# Mutations in a nanobody designed against a nematode alpha-galactosidase

Target, alpha-galactosidase from Nematoda (possibly a single domain): MESYPLMAAALNATGRPIMYSCEWPFYLLDEPKKINYTEIAESCNLWRNFNDVSNSWLSIIEIMDFYNANQQKLIDAAGPGQWNDPDMLIIGMKNGLTVDQAKVQMTVWSIWSAPLIMSNDLRDIAPEFKEILLNSDVIAIDQDPMGKMGRLMLNSDDTFVYTKPVMPAQVSDSSFAIAVVNRHRAFDYTVKFALNKVGMYHAAGYHLKDLWSGKDMGIFMPNDTLSVDVPPTGAAMFKATLI

Starting nanobody, numbered sequentially along the chain: DVQLVESGGGLVQAGGSLRLSCAASGFTFEDYHLYWGRQAPGKGREWVSGIGSDEIRTAYASSVKGRFTISRDNAKNTLYLQMNNLKPEDTALYYCVKEPDDDEGLSEDFDEDFYWGQGTQVTVSS

In silico complex, binder last:
């Protein structure tokens, strides 16, 4: 009898809402065909599935590479009360991420509906990092009631575009969060793509807001091109609300 | 062999516009990042702009950002540079540049093994 399903049953029997965090898929990384994410999601509320995060940009890159490579299995298992845990936020740790890199972690964790768990004392964090951690618009994307995990839609090697279905939604259409990540170490990229290239097809269009700057971007139709400047090792994030 | 043939240069007054073209052959155009470089009289070669093979990513030197727009047409094997609000300091021989290998990201510098065209002269008068 596997211990994780037995523990899940015991926690439910207490009658208290207890989060059960598991490392089940992490211990099977050498045997990926044995990983049953459906069974794990039935027993666990959170599950670690890759190496521990360390206080470095390289560590964030490695987690992203793993999640991108395995995204379909992870997306299929994710939902309300059933979340992939890419490990803790390292935003504001000494000698760690830059401000732009911190926005990458916060953006991507929010797109994935990941738990936003900190190892830091907020009283000791520099103001620019504290502002990132407290951005209510980005946190709202992470905590969106639909509980969907975002998906990588465009992969241009060092540039990545994700979308996540979010509220408000209609029967066959949803609003979306959009994340754009530039992993180039030196160039400020201008990144361009039409919304329909990332799976956004609502005929009446979307009202876009930049979630880091707060800028109202106006109305975009599925054919319209979003053009965004993204700093080196940085991210942009938008909410595209159904019209 | 790699061939890069620039055109569209000329004499223009300050504040004016030009559109440069580069007809490319001898390689699989859509597999490579492409660049514009320039060389002003008595100066070294300068990186101006780059565009990714997939057309999604572009980058610009700070001196031209907001004024110049790089684009490509992979169906026509052609690279473009739209130059607006030209200044006398933009006077230079402009080169189409191809990277030697199909790298993941845009190159920050031009090494000796990059391929250069013959250039097209742009002269901006005051």
């Amino acid at each position: 009898m596997e211990s994780y399903p037995l523990m899940a049953a015991a926690l439910n029997a207490t009658g208290r809402p207890i989060m059960y965090s598991c490392e089940w898929p992490f211990y099977l990384l050498d045997e990926p065909k044995k990983i049953n994410y459906t069974e794990i999601a039935e027993s666990c509320n959170l599950w670690r599935n890759f190496n521990d995060v360390s206080n470095s940009w390289l560590s964030i890159i490695e987690i992203m590479d793993f999640y991108n490579a395995n995204q379909q299995k992870l997306i299929d298992a994710a939902g309300p009360g059933q979340w992939n845990d890419p490990d803790m936020l390292i935003i504001g740790m000494k000698n760690g991420l830059t401000v732009d890199q911190a926005k990458v972690q916060m953006t991507v964790w929010s797109i994935w509906s990941a738990p936003l768990i900190m190892s830091n004392d907020l009283r000791d964090i520099a103001p620019e990092f504290k502002e990132i951690l407290l951005n209510s618009d980005v946190i709202a994307i992470d905590q969106d009631p639909m509980g969907k995990m975002g998906r990588l839609m465009l992969n241009s090697d060092d540039t990545f575009v994700y979308t996540k279905p979010v509220m408000p939604a209609q029967v066959s259409d949803s609003s979306f969060a959009i994340a754009v990540v530039n992993r180039h170490r030196a160039f400020d990229y201008t990144v361009k793509f039409a919304l329909n290239k990332v799976g956004m097809y609502h005929a009446a269009g979307y009202h876009l807001k930049d979630l880091w700057s707060g800028k109202d971007m106006g109305i975009f139709m599925p054919n319209d091109t979003l053009s965004v400047d993204v700093p080196p090792t940085g991210a942009a994030m938008f909410k595209a609300t159904l019209i | 062999d790699v061939q890069l043939v620039e055109s569209g240069g000329g004499l223009v007054q300050a504040g004016g516009s030009l559109r440069l073209s580069c007809a490319a052959s001898g390689f699989t155009f859509e597999d490579y990042h492409l660049y514009w470089g320039r060389q002003a009289p008595g100066k070294g070669r300068e990186w101006v702009s780059g565009i990714g093979s997939d057309e999604i990513r572009t980058a610009y030197a700070s001196s031209v950002k907001g004024r110049f727009t790089i684009s490509r047409d992979n169906a026509k094997n052609t690279l473009y540079l739209q130059m607006n609000n030209l200044k006398p300091e933009d006077t230079a021989l402009y080169y189409c540049v191809k990277e030697p290998d199909d790298d993941e990201g845009l190159s920050e510098d031009f090494d000796e093994d990059f391929y250069w065209g013959q250039g097209t002269q742009v002269t901006v008068s005051s």

Every structure and binding effect described here is a computed prediction, not a measurement.

(1) The first design, D54T/I56N in CDR2, was predicted to bind far worse than the starting nanobody. Originally, binder D54 hydrogen-bonded to target S156, and the backbone of I56 paired with that of target K192. The variant could not be placed reliably on the target. Loss of the carboxylate or of the hydrophobic side chain may have unsettled this part of CDR2, but the two effects could not be separated.

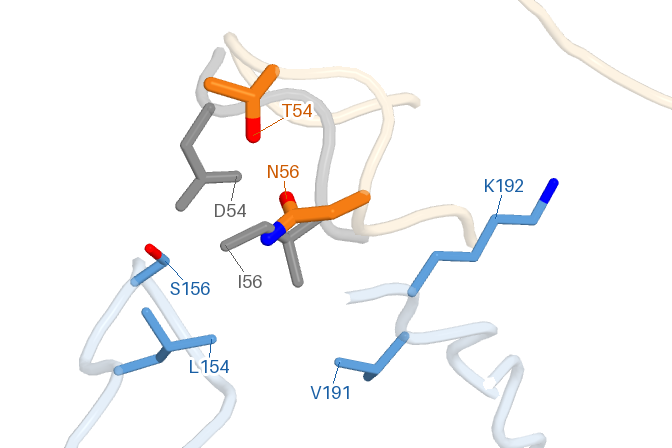
Binder mutations D54T/I56N near target L154, S156, V191 and K192, with old side chains in gray, new ones in orange and target residues in blue. The close-ups each come from a single predicted structure, whose polar contacts are dashed; the text follows the consensus of the predictions, so the two can differ.

(2) E104Y, in CDR3, was far inferior by the score. The glutamate had rested against D157 in a target loop, whereas the tyrosine hardly reached it. Removing an acid from beside another acid might have been expected to help, and the weakening of this contact did little to explain so large a penalty.

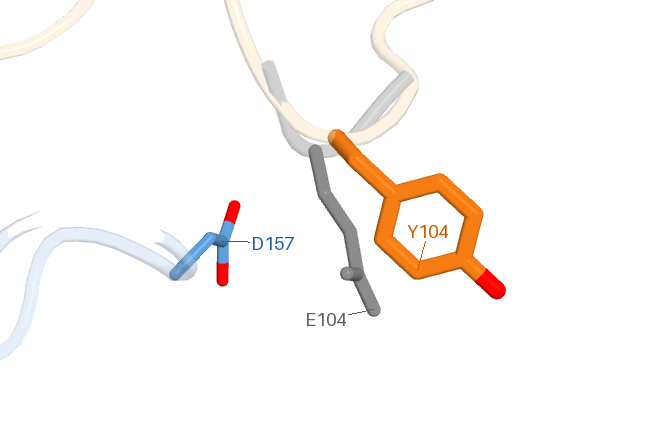
Binder mutation E104Y beside target D157.

(3) The CDR2 mutation A59Y was computed to be highly unfavorable. Like the alanine, the tyrosine lay against target F187 and Y189, but the contacts around it changed. Binder R57 left target S156 and T159 and formed a salt bridge with D157. That aspartate also gained a hydrogen bond from binder H33 and lost contact with E104. The bulky ring probably crowded a space suited to a small residue, displacing its neighbors.

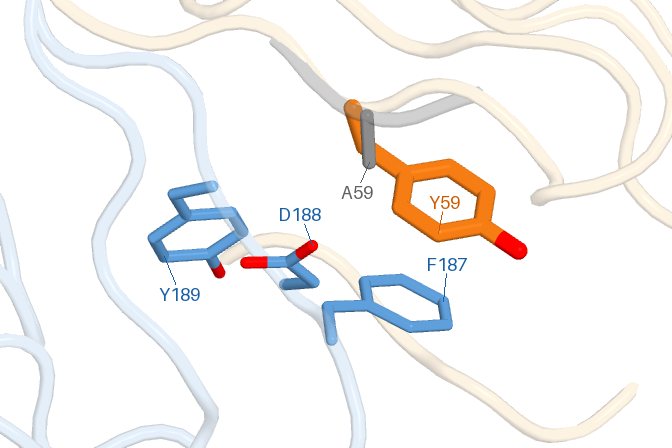
Binder mutation A59Y with target F187, D188 and Y189.

(4) With E108P in CDR3, the nanobody was predicted to bind much worse. The glutamate had lain along target H184, A186 and F187 and formed a salt bridge with R185, while the proline variant yielded no dependable model of the complex. Proline restricts the backbone and has little reach, so it may have distorted CDR3 as well as vacating this surface.

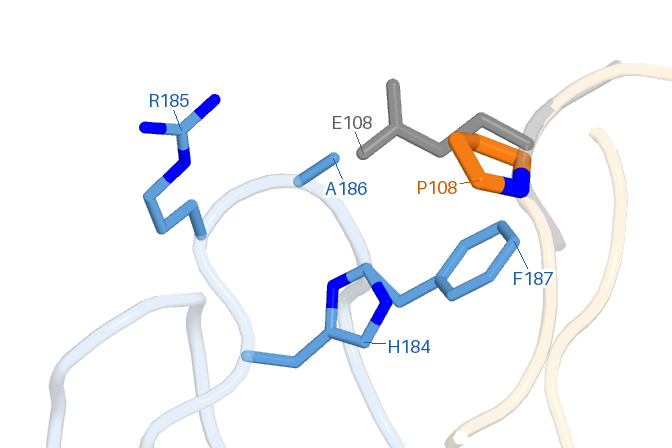
Binder mutation E108P near target H184, R185, A186 and F187.

(5) L106Q, also in CDR3, gave a design that was greatly inferior by the score. The leucine had packed against target F187 and Y189, and its backbone hydrogen-bonded to H184 and Y189. With glutamine, the position of the nanobody became uncertain. A polar amide was plausibly a poor substitute beside these aromatic rings, although the shape of the leucine may have mattered too.

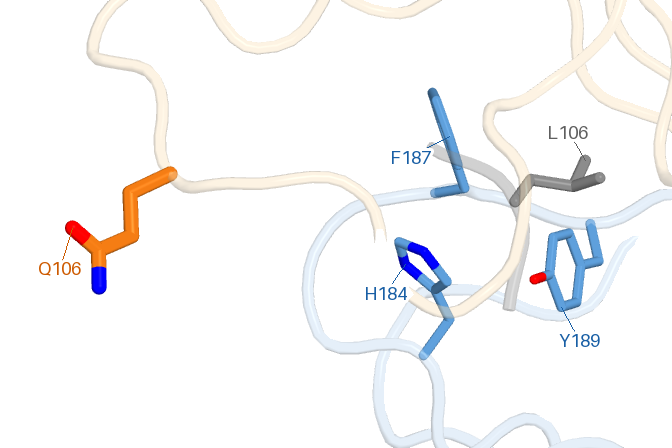
Binder mutation L106Q, overlaid on the earlier design's pose, with target H184, F187 and Y189.

(6) Introducing R57Q into CDR2 was computed to be unfavorable. The arginine had packed against target S156, T159 and Y189, hydrogen-bonded to the S156 backbone and formed a salt bridge with D158. Glutamine lost the salt bridge but kept the rest, adding hydrogen bonds to T159 and the D158 backbone. Elsewhere, binder I56 and Y60 gained contacts with target L154 and K192, respectively, while CDR3 lost its backbone bond to H184 and its packing on A186. The added polar contacts apparently did not offset the losses.

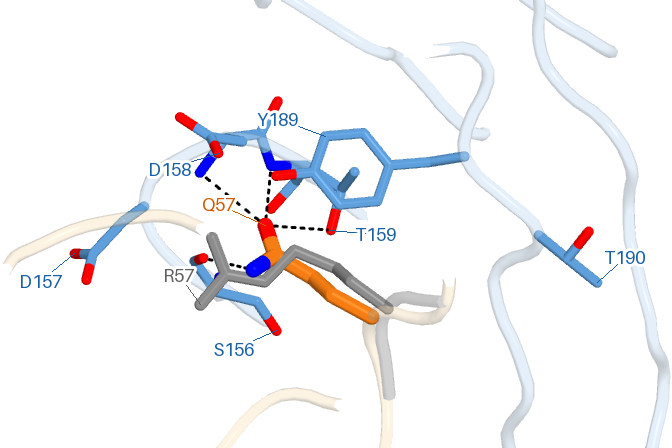
Binder mutation R57Q among target S156, D157, D158, T159 and Y189.

(7) The design carrying T58M in CDR2 was predicted to bind better, and it replaced the starting nanobody as the best design so far. The threonine had paired backbone to backbone with T190, in a target strand, and made a further hydrogen bond to that residue's main chain. Methionine preserved the pairing and laid its side chain across target T190 and K192. This added packing probably outweighed the lost hydrogen bond and the loss of contact between binder R57 and target T159.

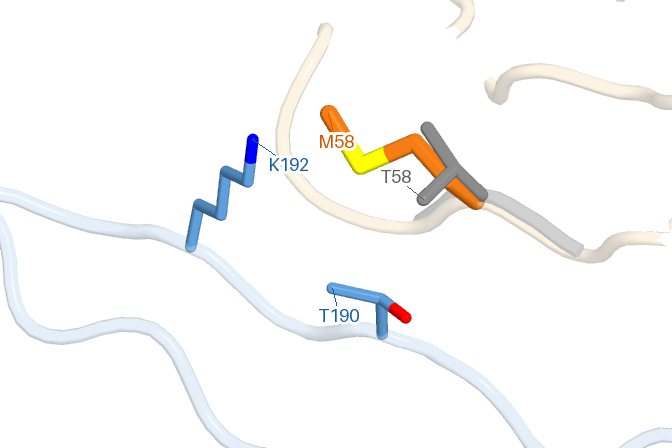
Binder mutation T58M with target T190 and K192.

(8) On the T58M background, R57E was inferior by the score. The glutamate still touched target S156 and Y189 and hydrogen-bonded to T159 and the D158 backbone. However, it replaced the arginine's salt bridge to D158 with a negative charge close to both D157 and D158, making repulsion a likely contributor. Binder L106 also lost its backbone bonds to target H184 and Y189. New hydrogen bonds from binder H33 and K65 evidently did not compensate.

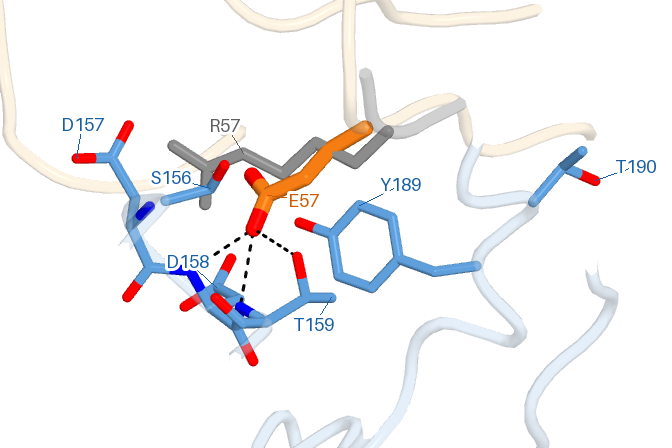
Binder mutation R57E among target S156, D157, D158, T159 and Y189.

(9) The CDR2 pair G52S/R57F was computed to be favorable and joined T58M in the best design so far. Binder position 52 made no lasting target contact as either glycine or serine. The phenylalanine gave up the arginine's polar bonds and spread over target L154, N155, S156, T159, Y189 and V191. The nanobody shifted, so that its framework residue Y60 paired with the backbone of target D188 and K65 packed against the same residue. Binder D54, K65 and L106 lost their bonds to target S156, D229 and H184, respectively. Broad burial of the ring was a plausible source of the gain, but an indirect contribution from S52 could not be excluded.

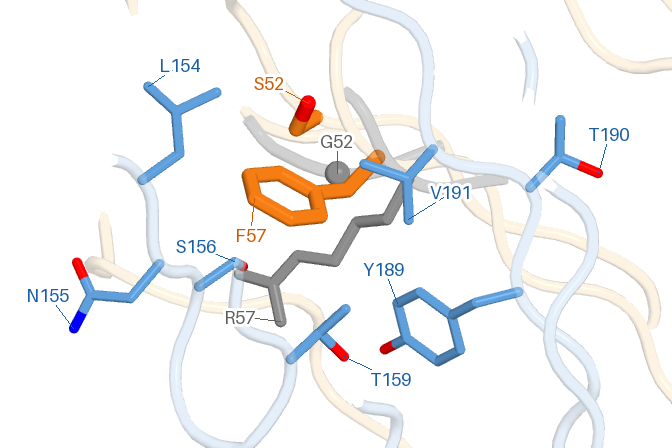
Binder mutations G52S/R57F with target L154, N155, S156, T159, Y189 and V191.

(10) S53Y, in CDR2, was predicted to bind about as well as the best design so far and was not retained. Neither the serine nor the tyrosine engaged the target consistently. The added ring presumably had no target surface within reach.

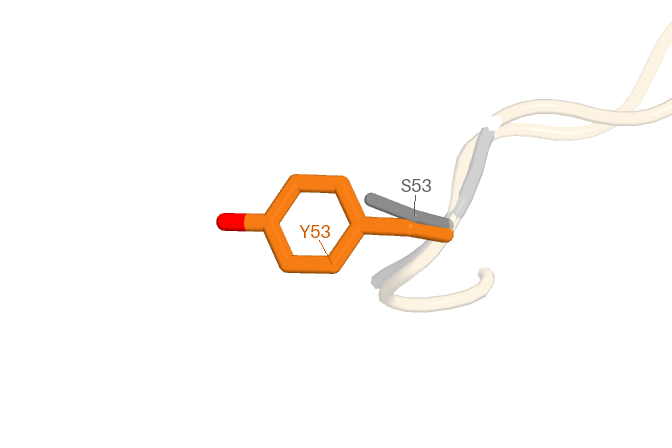
Binder mutation S53Y, with no target residue close enough to be drawn.

(11) Combining F57M in CDR2 with L106I in CDR3 was computed to be strongly unfavorable. Beforehand, binder F57 had covered the patch that includes target L154, Y189 and V191, and L106 had also leaned on Y189. Afterward, no well-defined complex was obtained. Both replacements were hydrophobic, which suggested that shape mattered: methionine lacks a flat ring, and isoleucine branches closer to the backbone than leucine. Neither could be singled out as the cause.

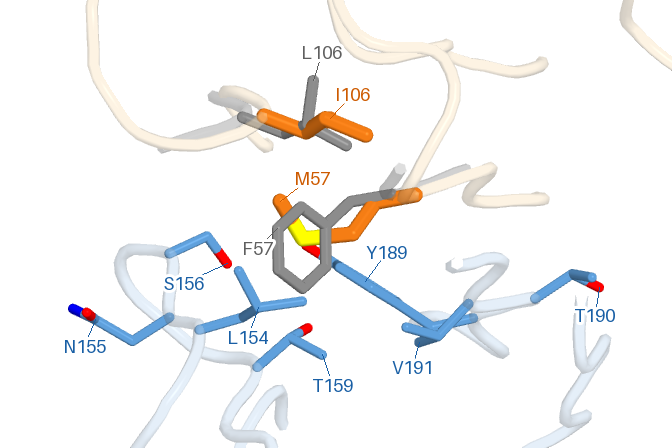
Binder mutations F57M/L106I with target L154, N155, S156, T159, Y189 and V191.

(12) The CDR1 mutations H33D/L34M left the score essentially unchanged and were not carried forward. Neither position held a persistent contact with the target before or after mutation, consistent with CDR1 lying outside the main interface.

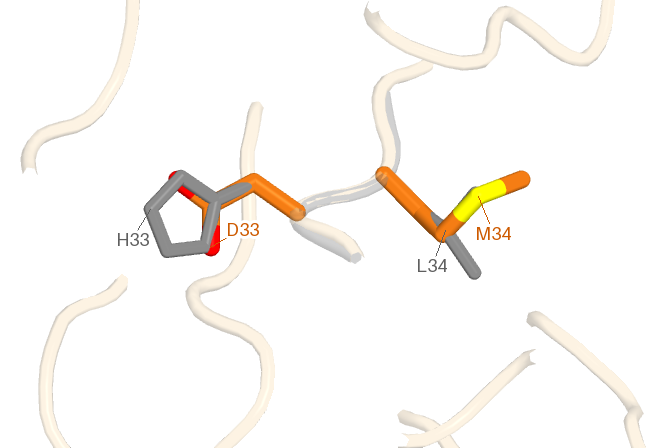
Binder mutations H33D/L34M, with no target residue near enough to show.

(13) I56V/F57M, both in CDR2, produced a design predicted to bind far worse. In the best design so far, binder I56 packed against target L154 and the helical residue K197 and paired with the K192 backbone, while F57 covered the adjacent patch. The variant had no reliable placement on the target. Sharing F57M with design 11 cast suspicion on the loss of the ring, although that mutation was never tested alone and the shorter valine may also have contributed.

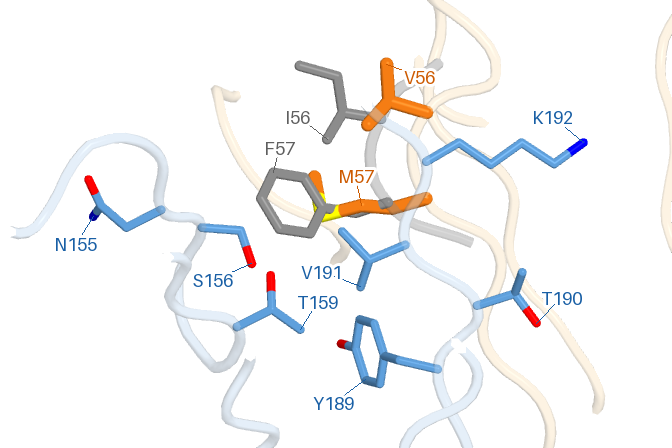
Binder mutations I56V/F57M with target N155, S156, T159, Y189, V191 and K192.

(14) H33D on its own was computed to be neutral and was not adopted. As in design 12, neither histidine nor aspartate at this CDR1 position stayed in touch with the target. The added negative charge was probably too far from the target's acidic loop to matter.

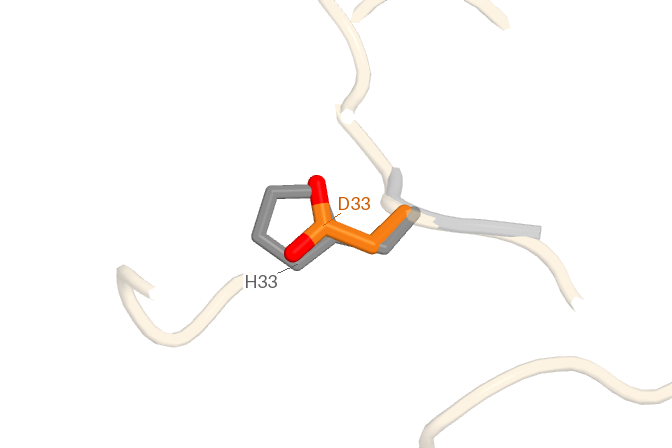
Binder mutation H33D, with no target residue within drawing range.

(15) With P100R in CDR3, predicted binding was about the same, and the best design so far stood. Neither residue made a sustained target contact. This position appeared to tolerate both a freer backbone and a positive charge without benefiting from them.

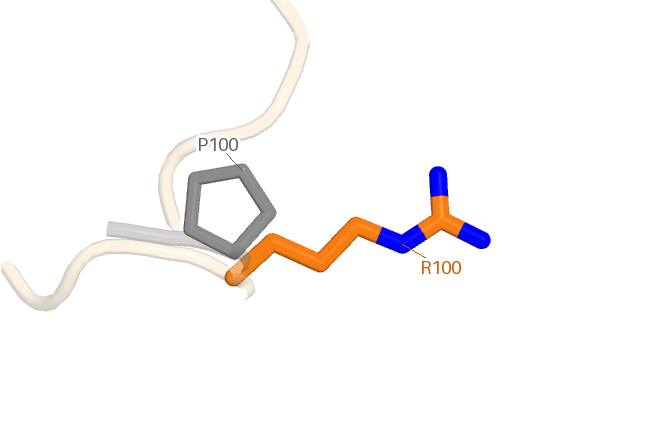
Binder mutation P100R, with no target residue close enough to appear.

(16) E108I, in CDR3, was superior by the score and was incorporated into the best design so far. By this stage the glutamate no longer formed a salt bridge with target R185, but it hydrogen-bonded to H184 and packed against H184 and F187. Isoleucine kept the packing without the hydrogen bond. Binder framework residue A61 gained contact with target F187, while L106 lost contact with Y189. A nonpolar side chain probably suited these rings better than a carboxylate, which is costly to remove from water.

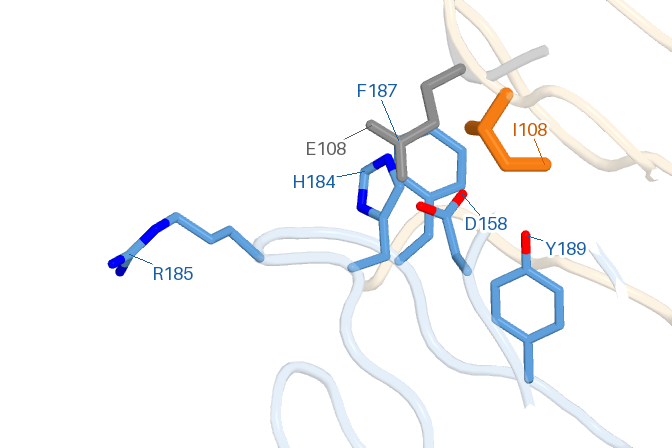
Binder mutation E108I near target D158, H184, R185, F187 and Y189.

(17) Shortening that CDR3 residue with I108V was predicted to make the nanobody bind worse. Valine touched the same target residues, H184 and F187, and binder L106 even regained packing on target Y189 and added a backbone bond to S156. The contacts therefore did not explain the decline. Valine, one carbon smaller, may have filled the space less completely.

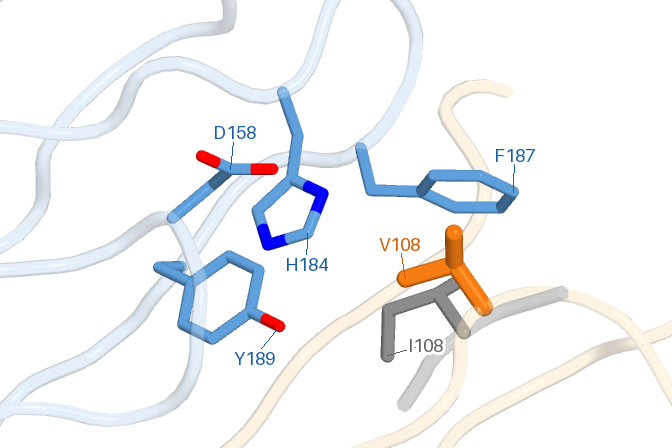
Binder mutation I108V near target D158, H184, F187 and Y189.

Design 16, carrying G52S/R57F/T58M/E108I, was the best overall. It was predicted to bind far better than the starting nanobody, and its interface was modelled with confidence.

Final sequence: DVQLVESGGGLVQAGGSLRLSCAASGFTFEDYHLYWGRQAPGKGREWVSGISSDEIFMAYASSVKGRFTISRDNAKNTLYLQMNNLKPEDTALYYCVKEPDDDEGLSIDFDEDFYWGQGTQVTVSS

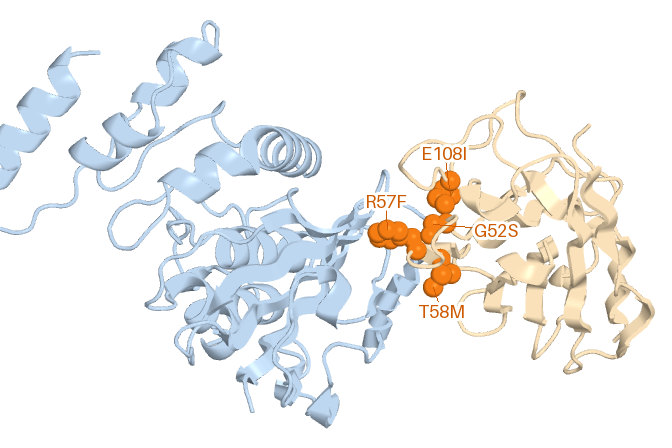
The whole final complex, with the target in pale blue, the binder in pale orange and the side chains that differ from the start as orange spheres.

The predictions favored a binder that pairs its backbone with the target strand from D188 to K192 and covers the neighboring surface with well-fitted nonpolar side chains. Binder I56, M58 and Y60 supplied the pairing, to target K192, T190 and D188, respectively. Among the side chains, I56 rested on target L154, and a long, flexible methionine at position 58 was preferred to threonine over target T190 and K192. Binder position 57 did best with an aromatic ring across target L154, Y189 and V191, although this was tested only together with G52S. Position 59 favored a small residue against target Y189.

Target F187 was a second focus, contacted by binder W47, A61 and I108. Isoleucine was the best residue tried at position 108, where it also covered target H184. Framework K65 supplied a complementary charge to target D229 and a hydrogen bond to T190.

The predictions argued against glutamate or glutamine at binder position 57 beside the target's acidic loop, a bulky ring at 59, and proline or the shorter valine at 108. They also disfavored E104Y and L106Q, even though neither position held a steady contact in the final model, and every paired mutation that altered I56 or removed F57. The mutations tried at binder positions 33, 34, 53 and 100, away from the interface, offered no computed benefit.